The target was the lichenan-specific phosphotransferase enzyme IIB component.

Target sequence: MAKALIICAAGMSSSLMAKKTTEYLQGQGQDITVEAIGATEGNKVIESAAFDLYLISPQTRMYFKQFADLGEKVGRPIVQIPPQAYVPIPTGVAALAKVVTDNL

Starting nanobody sequence, numbered sequentially along the chain: QVQLVESGGGMVQPGGSLRLSCAASGFTISKFMMSWVRRAPGKGPEWVSTIDGDDGSTSYADSVKGRFTISRDNAKNTLYLQMNSLKPEDTALYYCATPDSGHYDGGFHWGQGTQVTVSS

Predicted structure:
């Protein structure tokens, strides 16, 4: 089972995206879970390397370089979520799922 | 409490123009990502455009790029979608939305939508 983590500004909006994307991936038969956490926890959770992939929300993109440097240090991929993938409609969920599968 | 109210829709001929408005209350739109989404008859929702709260950068679906312009007026707390060179396939109910208005109910905030009909 692979685990991806969305790092976002508010936490709760990304929990909806994480839930819908997990349901989509598992509905396609893929054993992948997506979770979400607030950006204030970003350094700690990336340093733990507990997730296989870290996804940076559009509104927290200012932290991307900082998180990417840390991801390189711990050997984990850090990627930005494009704006169209951060809308909880079917095409947005599918786009986010593709970002996840392309980078695992 | 967060509210989003879309307006400015109507009936227009192909090639015409229309400007949609989204009046926001309960939060400051300049601090948040704002999107336009549309639902055409018999189809699911489609992302149209996004404007970023921080630097104001914009993005568009390929189907509208070059014809639609997202913008905002911070003094009026209002989001806009300028639609030019309208086509029949642009016919849809248009919503503005925000995922990150600082509330914690786990959902997107949506307006009721404003209808755009493009036909000759």
């Amino acid at each position: 089972m692979a685990k991806a983590l969305i790092i976002c500004a508010a936490g709760m909006s990304s929990s909806l995206m994480a839930k819908k994307t997990t349901e989509y991936l598992q509905g396609q038969g893929q054993d992948i879970t997506v979770e979400a956490i607030g950006a204030t926890e970003g350094n700690k959770v990336i340093e733990s390397a507990a997730f296989d992939l870290y996804l940076i929300s559009p509104q927290t993109r200012m932290y991307f370089k900082q998180f990417a440097d840390l991801g390189e240090k711990v050997g984990r991929p850090i990627v930005q979520i494009p704006p169209q993938a951060y809308v909880p409609i079917p095409t947005g969920v599918a786009a986010l799922a593709k970002v996840v599968t392309d980078n695992l | 409490q967060v509210q989003l109210v879309e307006s400015g829709g109507g009936m227009v001929q192909p090639g015409g123009s229309l400007r949609l408005s989204c009046a926001a209350s309960g939060f400051t739109i300049s601090k948040f990502m704002m999107s336009w989404v549309r639902r055409a008859p018999g189809k699911g929702p489609e992302w149209v455009s996004t404007i970023d709260g921080d630097d104001g950068s914009t993005s568009y679906a390929d189907s509208v790029k070059g014809r639609f312009t997202i913008s905002r007026d911070n003094a009026k707390n209002t989001l806009y979608l300028q639609m030019n060179s309208l086509k029949p396939e642009d016919t849809a109910l248009y919503y503005c939305a925000t995922p990150d208005s600082g509330h914690y109910d786990g959902g997107f905030h949506w307006g009721q939508g404003t209808q755009v009909t493009v036909s000759s």

All structures and changes in binding described here were computed, not measured in the lab.

The predicted affinity of the D55E variant, set against the starting design, came out about even. Asp55 in CDR2 formed a salt bridge with the target's Arg61, and glutamate did the same. The site apparently tolerated an extra methylene as long as the carboxylate remained. Asp55 was retained.

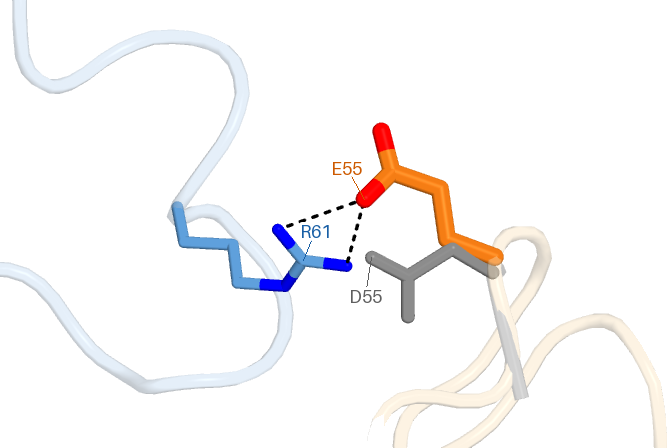
D55E beside target Arg61, with the old side chain in gray, the new one in orange and the target in blue. The close-ups each come from a single predicted structure, whose polar contacts are dashed; the text follows the consensus of the predictions, so the two can differ.

D100S, in CDR3, had an essentially neutral influence on predicted binding. The aspartate had rested against the target's Gln59, whereas serine only grazed its Leu16, and the binder's Phe108 lost contact with target Val87. Neither loss seemed to matter much in this setting, and the starting design stayed in place.

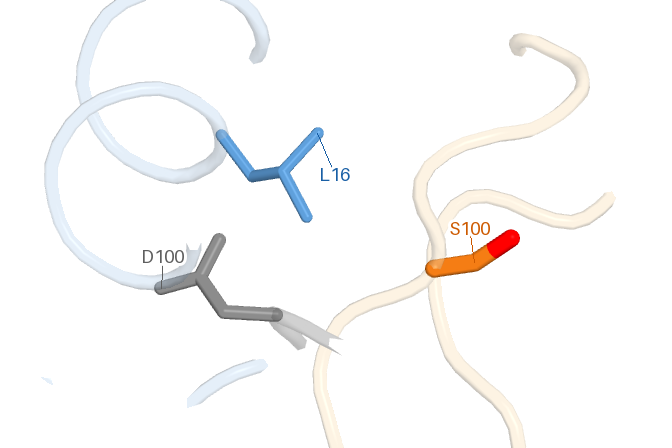
D100S near target Leu16, with the old binder superimposed on the new pose.

With G106S introduced into CDR3, the modelled affinity rose. Glycine had brushed the target's Met12, and serine added only a light touch on Leu16. More happened nearby: binder Pro99 settled against target Tyr86, and binder Phe108 against target Ser13 and Leu16, although framework Trp110 left target Ile89. Serine may have acted indirectly, by restricting a flexible loop. This became the best design so far.

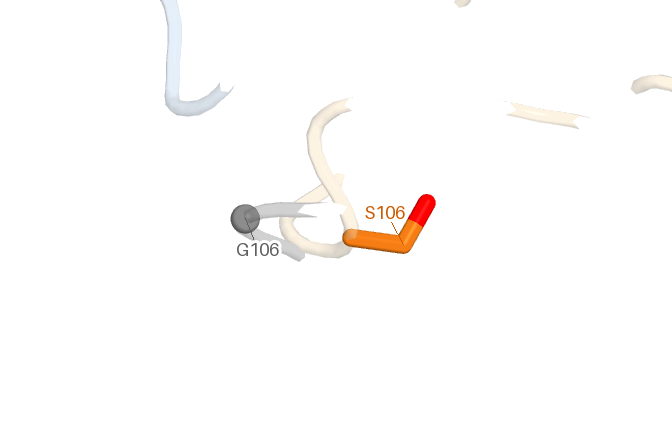
G106S, with the old binder superimposed on the new pose and no target residue close enough to draw.

The D100S mutant of this new design was predicted to bind less avidly than its parent. With Ser106 present, Asp100 lay against the target's Gly11 and Ser13, hydrogen bonding to the backbone of Met12 and Ser13 and to the Ser13 side chain. Serine managed only a glancing contact with Met12. Gains elsewhere, including binder Val37 and Trp110 on target Ile89, apparently could not replace that network, so Asp100 stayed.

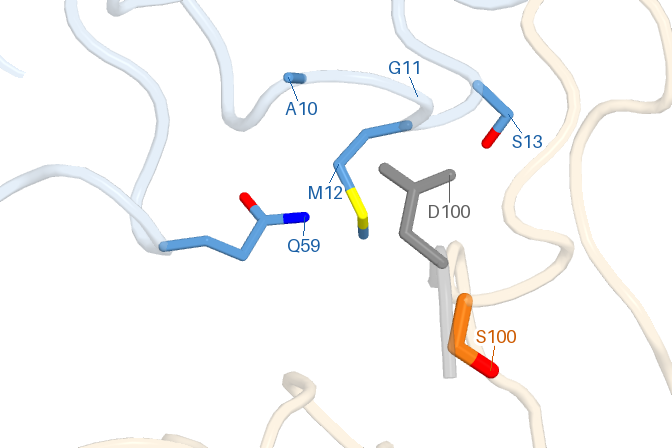
D100S with target Ala10, Gly11, Met12, Ser13 and Gln59.

The computed affinity of the F108R variant came out behind that of the best design so far. Phe108 in CDR3 had covered a largely nonpolar target patch made of Ser13, Leu16, Met17, Tyr86, Val87 and Pro88. Arginine found no lasting partner, and the binder shifted on the target. A charged, flexible side chain was probably a poor match for that surface, and it was not kept.

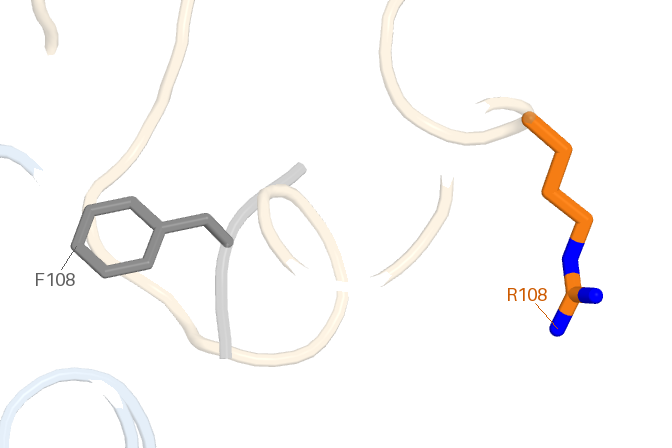
F108R, with the old binder overlaid on the new pose and no target residue near enough to show.

D54S, in CDR2, disfavored binding in the prediction. Asp54 had formed a salt bridge with the target's Arg61, while serine merely skimmed the neighboring Met62. Binder Ser57 picked up a hydrogen bond to that arginine, but binder Asp100 lost one to target Ser13. The missing charge pair was a likely cause, and Asp54 was retained.

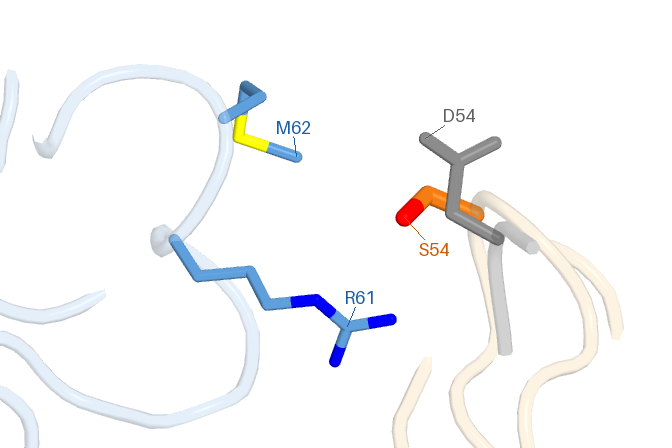
D54S beside target Arg61 and Met62.

With S59D introduced into CDR2, the predicted affinity fell sharply. The binder's Ser59 had made only marginal contact with the target's Pro83, and the variant could not be placed reliably on the target. A carboxylate might be unwelcome beside that nonpolar ring, but there were no dependable contacts to test the idea. The substitution was dropped.

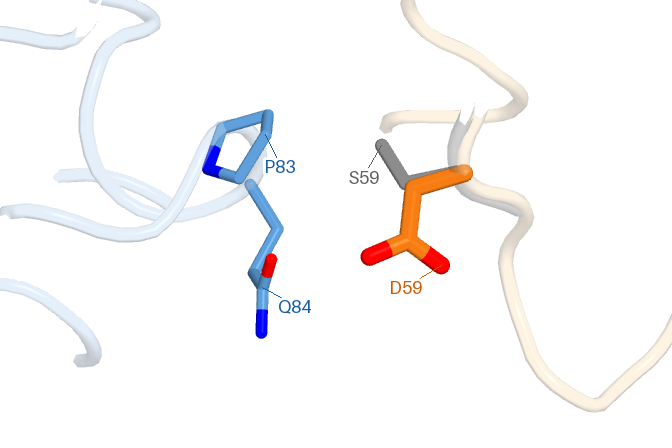
S59D near target Pro83 and Gln84, with the variant superimposed on the earlier design's pose.

The M33S mutant was expected to bind less avidly than the best design so far. Met33 in CDR1 had nestled against the target's Pro58, Gln59 and Tyr86, and with serine there the binding orientation became uncertain. A short polar side chain presumably could not fill the space that methionine occupied. Met33 stayed.

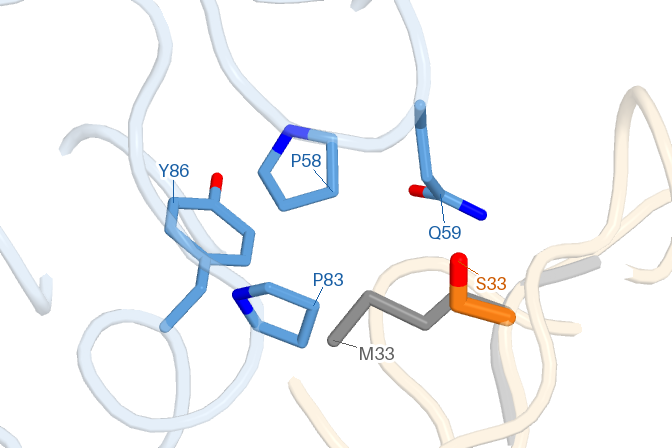
M33S with target Pro58, Gln59, Pro83 and Tyr86, the variant overlaid on the earlier design's pose.

The predicted affinity of the D52M variant, set against the best design so far, came out ahead. Asp52 in CDR2 had both leaned on the target's Arg61 and formed a salt bridge with it. Methionine gave up the charge pair, kept the packing and also reached target Pro58. Binder Ser57 gained a hydrogen bond to Arg61, while binder Met33 traded target Tyr86 for Pro83 and made a backbone hydrogen bond to Gln59. With the binder's Asp54 and Asp55 still pairing with the arginine, nonpolar bulk was plausibly worth more here than another acid. D52M was carried forward alongside G106S.

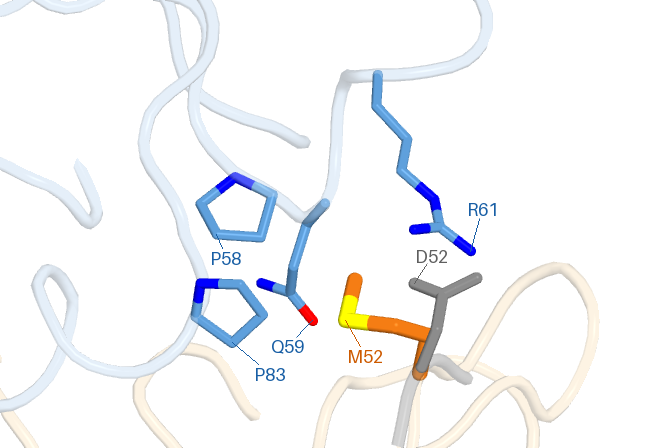
D52M among target Pro58, Gln59, Arg61 and Pro83.

D100S, now made with both Met52 and Ser106 present, favored predicted binding. In this parent, Asp100 touched and hydrogen bonded to the target's Ser13 but lacked its earlier bonds to the target backbone. Serine sat lightly along target Ala10 through Ser13, and binder Met33 recovered its contact with target Tyr86. The same substitution had thus been neutral, harmful and helpful in turn, suggesting that aspartate was an advantage only when its full hydrogen bond network could form. The triple variant became the best design so far.

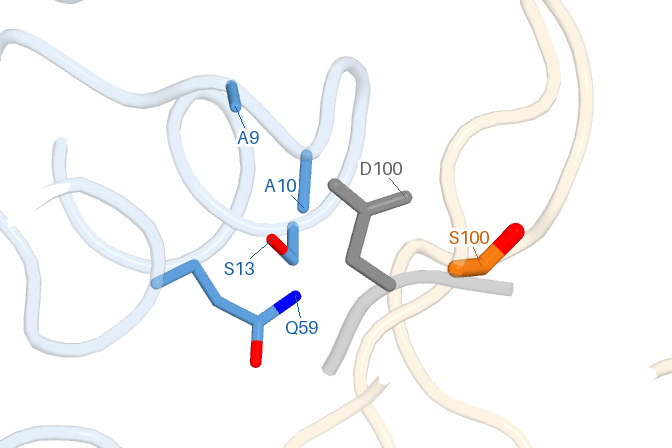
D100S with target Ala9, Ala10, Ser13 and Gln59.

With G102L introduced into CDR3, the computed affinity fell steeply. Gly102 had just reached the target's Met12, and leucine made no persistent contact at all. The contacts did not explain so large a loss, though the loop may have needed glycine's backbone freedom. Gly102 was kept.

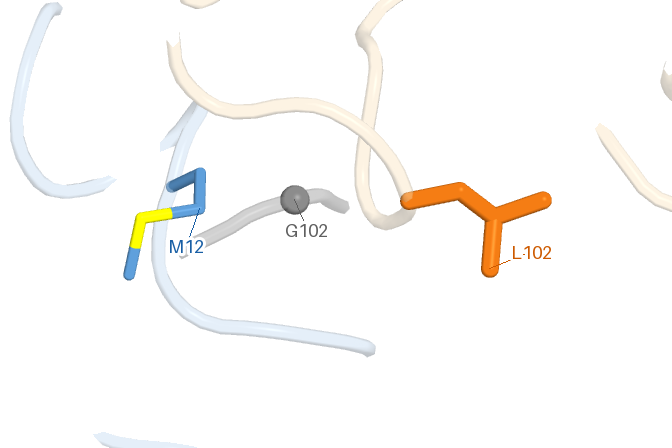
G102L near target Met12.

The P99M mutant was predicted to bind far less avidly than the best design so far. Pro99 in CDR3 had sat against the target's Gln59 and Tyr86; methionine kept Tyr86 but exchanged Gln59 for Met17 and Pro88. Meanwhile binder Met33 lost its hydrogen bond to target Gln59 and its contact with Pro83, and binder Phe108 left target Ser13. The longer side chain may have intruded on the phenylalanine's patch while also removing proline's stiffness. Pro99 stayed.

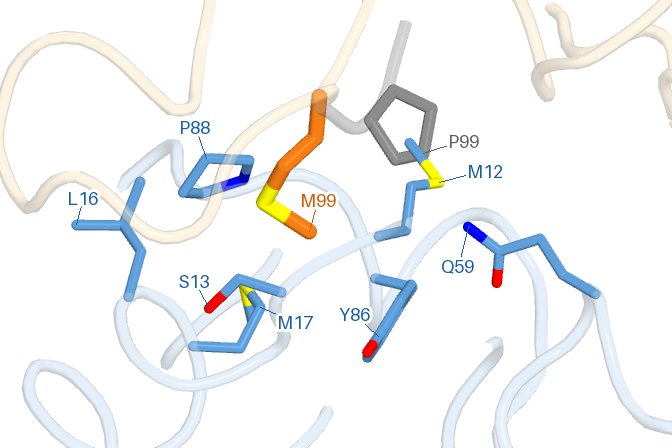
P99M with target Met12, Ser13, Leu16, Met17, Gln59, Tyr86 and Pro88.

The modelled affinity of the D55S variant came out far behind that of the best design so far. Serine still hydrogen bonded to the target's Arg61, but the salt bridge from CDR2 was gone. Since glutamate had been tolerated here in the starting design, the negative charge seemed to matter more than the exact length of the side chain. Asp55 was kept.

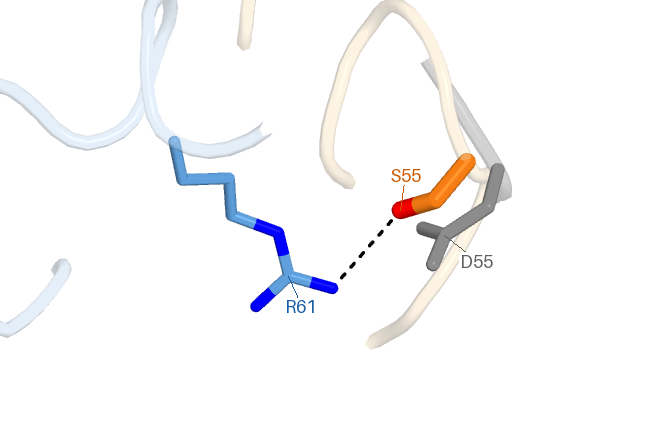
D55S beside target Arg61.

F108I, in CDR3, strongly disfavored predicted binding. Of the broad target patch beneath the phenylalanine, isoleucine reached only Pro88. The binder moved, and although its Met52 gained target Gln59, its Met33 lost target Pro58 and Pro83 and the hydrogen bond to Gln59. Taken with the arginine result, this suggested that the site needed a broad, flat ring as well as hydrophobicity. Phe108 remained.

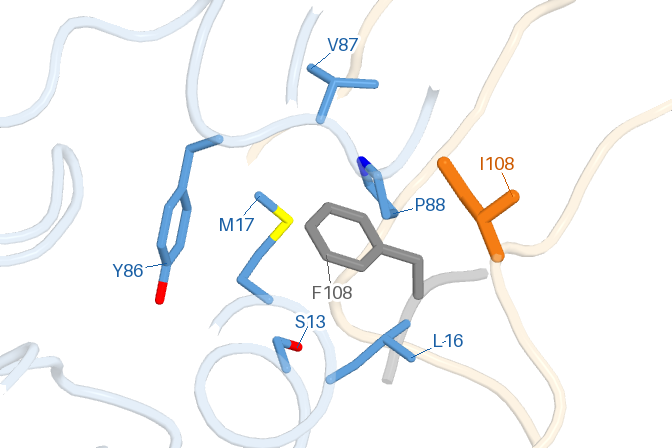
F108I with target Ser13, Leu16, Met17, Tyr86, Val87 and Pro88.

With M33Y introduced into CDR1, the expected affinity fell a long way. Tyrosine preserved packing with the target's Pro58, Gln59 and Tyr86 and hydrogen bonded to the Tyr86 backbone, but lacked methionine's Pro83 contact and its bond to Gln59. Binder Phe108 also came away from target Ser13, Met17 and Tyr86. Where serine had seemed too small, the rigid ring was probably too bulky, and it was not adopted.

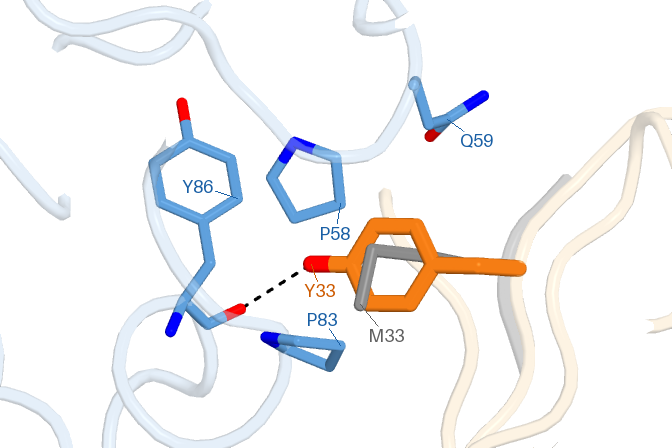
M33Y among target Pro58, Gln59, Pro83 and Tyr86.

The S35G mutant was computed to bind much less avidly than the best design so far. Ser35 in CDR1 had only grazed the target's Val87, and glycine had no stable contact. Binder Asp54 gained target Met62, but binder Met33 lost target Pro83, and binder Phe108 lost target Ser13 and Met17. The serine may therefore have helped position those larger side chains, and it was retained.

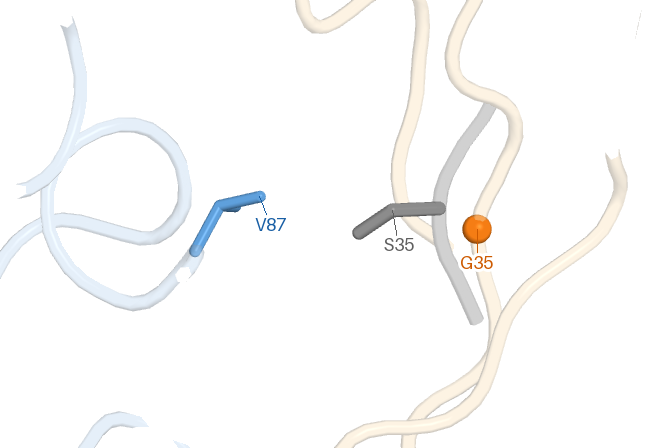
S35G near target Val87.

The predicted affinity of the S57E variant came out about even with that of the best design so far. Ser57 in CDR2 had hydrogen bonded to the target's Arg61, and glutamate lay against it and formed a salt bridge. With the binder's Asp54 and Asp55 already engaging that arginine, another carboxylate perhaps gained no more than it cost to desolvate. Ser57 stayed.

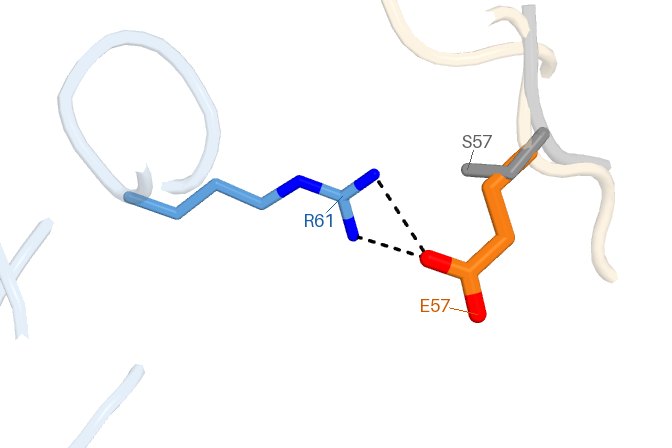
S57E beside target Arg61.

The best design overall carried D52M, D100S and G106S, and its predicted binding was far better than that of the starting nanobody.

Its sequence: QVQLVESGGGMVQPGGSLRLSCAASGFTISKFMMSWVRRAPGKGPEWVSTIMGDDGSTSYADSVKGRFTISRDNAKNTLYLQMNSLKPEDTALYYCATPSSGHYDSGFHWGQGTQVTVSS

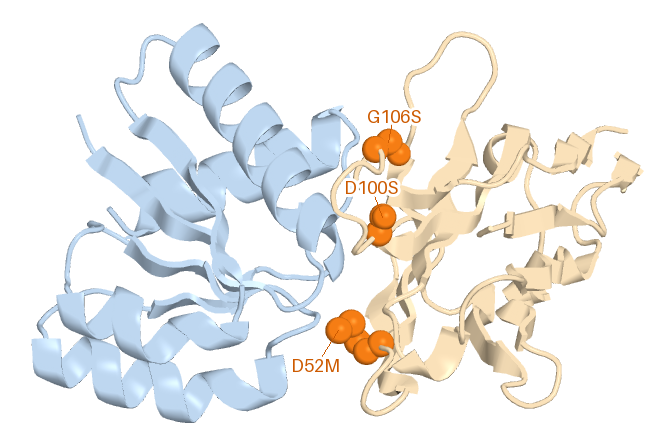
The whole final complex, with the target in pale blue, the binder in pale orange and the side chains changed by D52M, D100S and G106S as orange spheres.

Taken together, the predictions favored a binder that met the target's Arg61 with negative charge and covered the nonpolar surfaces with closely fitting side chains. In CDR2, that meant acids at positions 54 and 55, with methionine at 52 lying against target Pro58 and Arg61. More acid was no help: it was neutral at binder position 57 and very costly at 59. The binder's Phe108 supplied an aromatic face for the target patch around Leu16, Met17 and Tyr86 to Pro88, while its Met33 and Pro99 fitted against target Gln59 and Tyr86. Binder Pro45, Trp47, Thr50 and Trp110 added packing along the target's Pro83 to Pro90 stretch, though they were never varied.

The predictions also favored keeping small residues in supporting positions of the binder: Ser35, Gly102, Ser106 and, once Met52 was present, Ser100. They argued against neutralizing Asp54 or Asp55, putting a charged or branched side chain at 108, shrinking or enlarging Met33, and placing long side chains at 99 or 102. A new contact was a poor guide on its own, since several of the largest predicted losses came with Met33 or Phe108 being loosened from the target.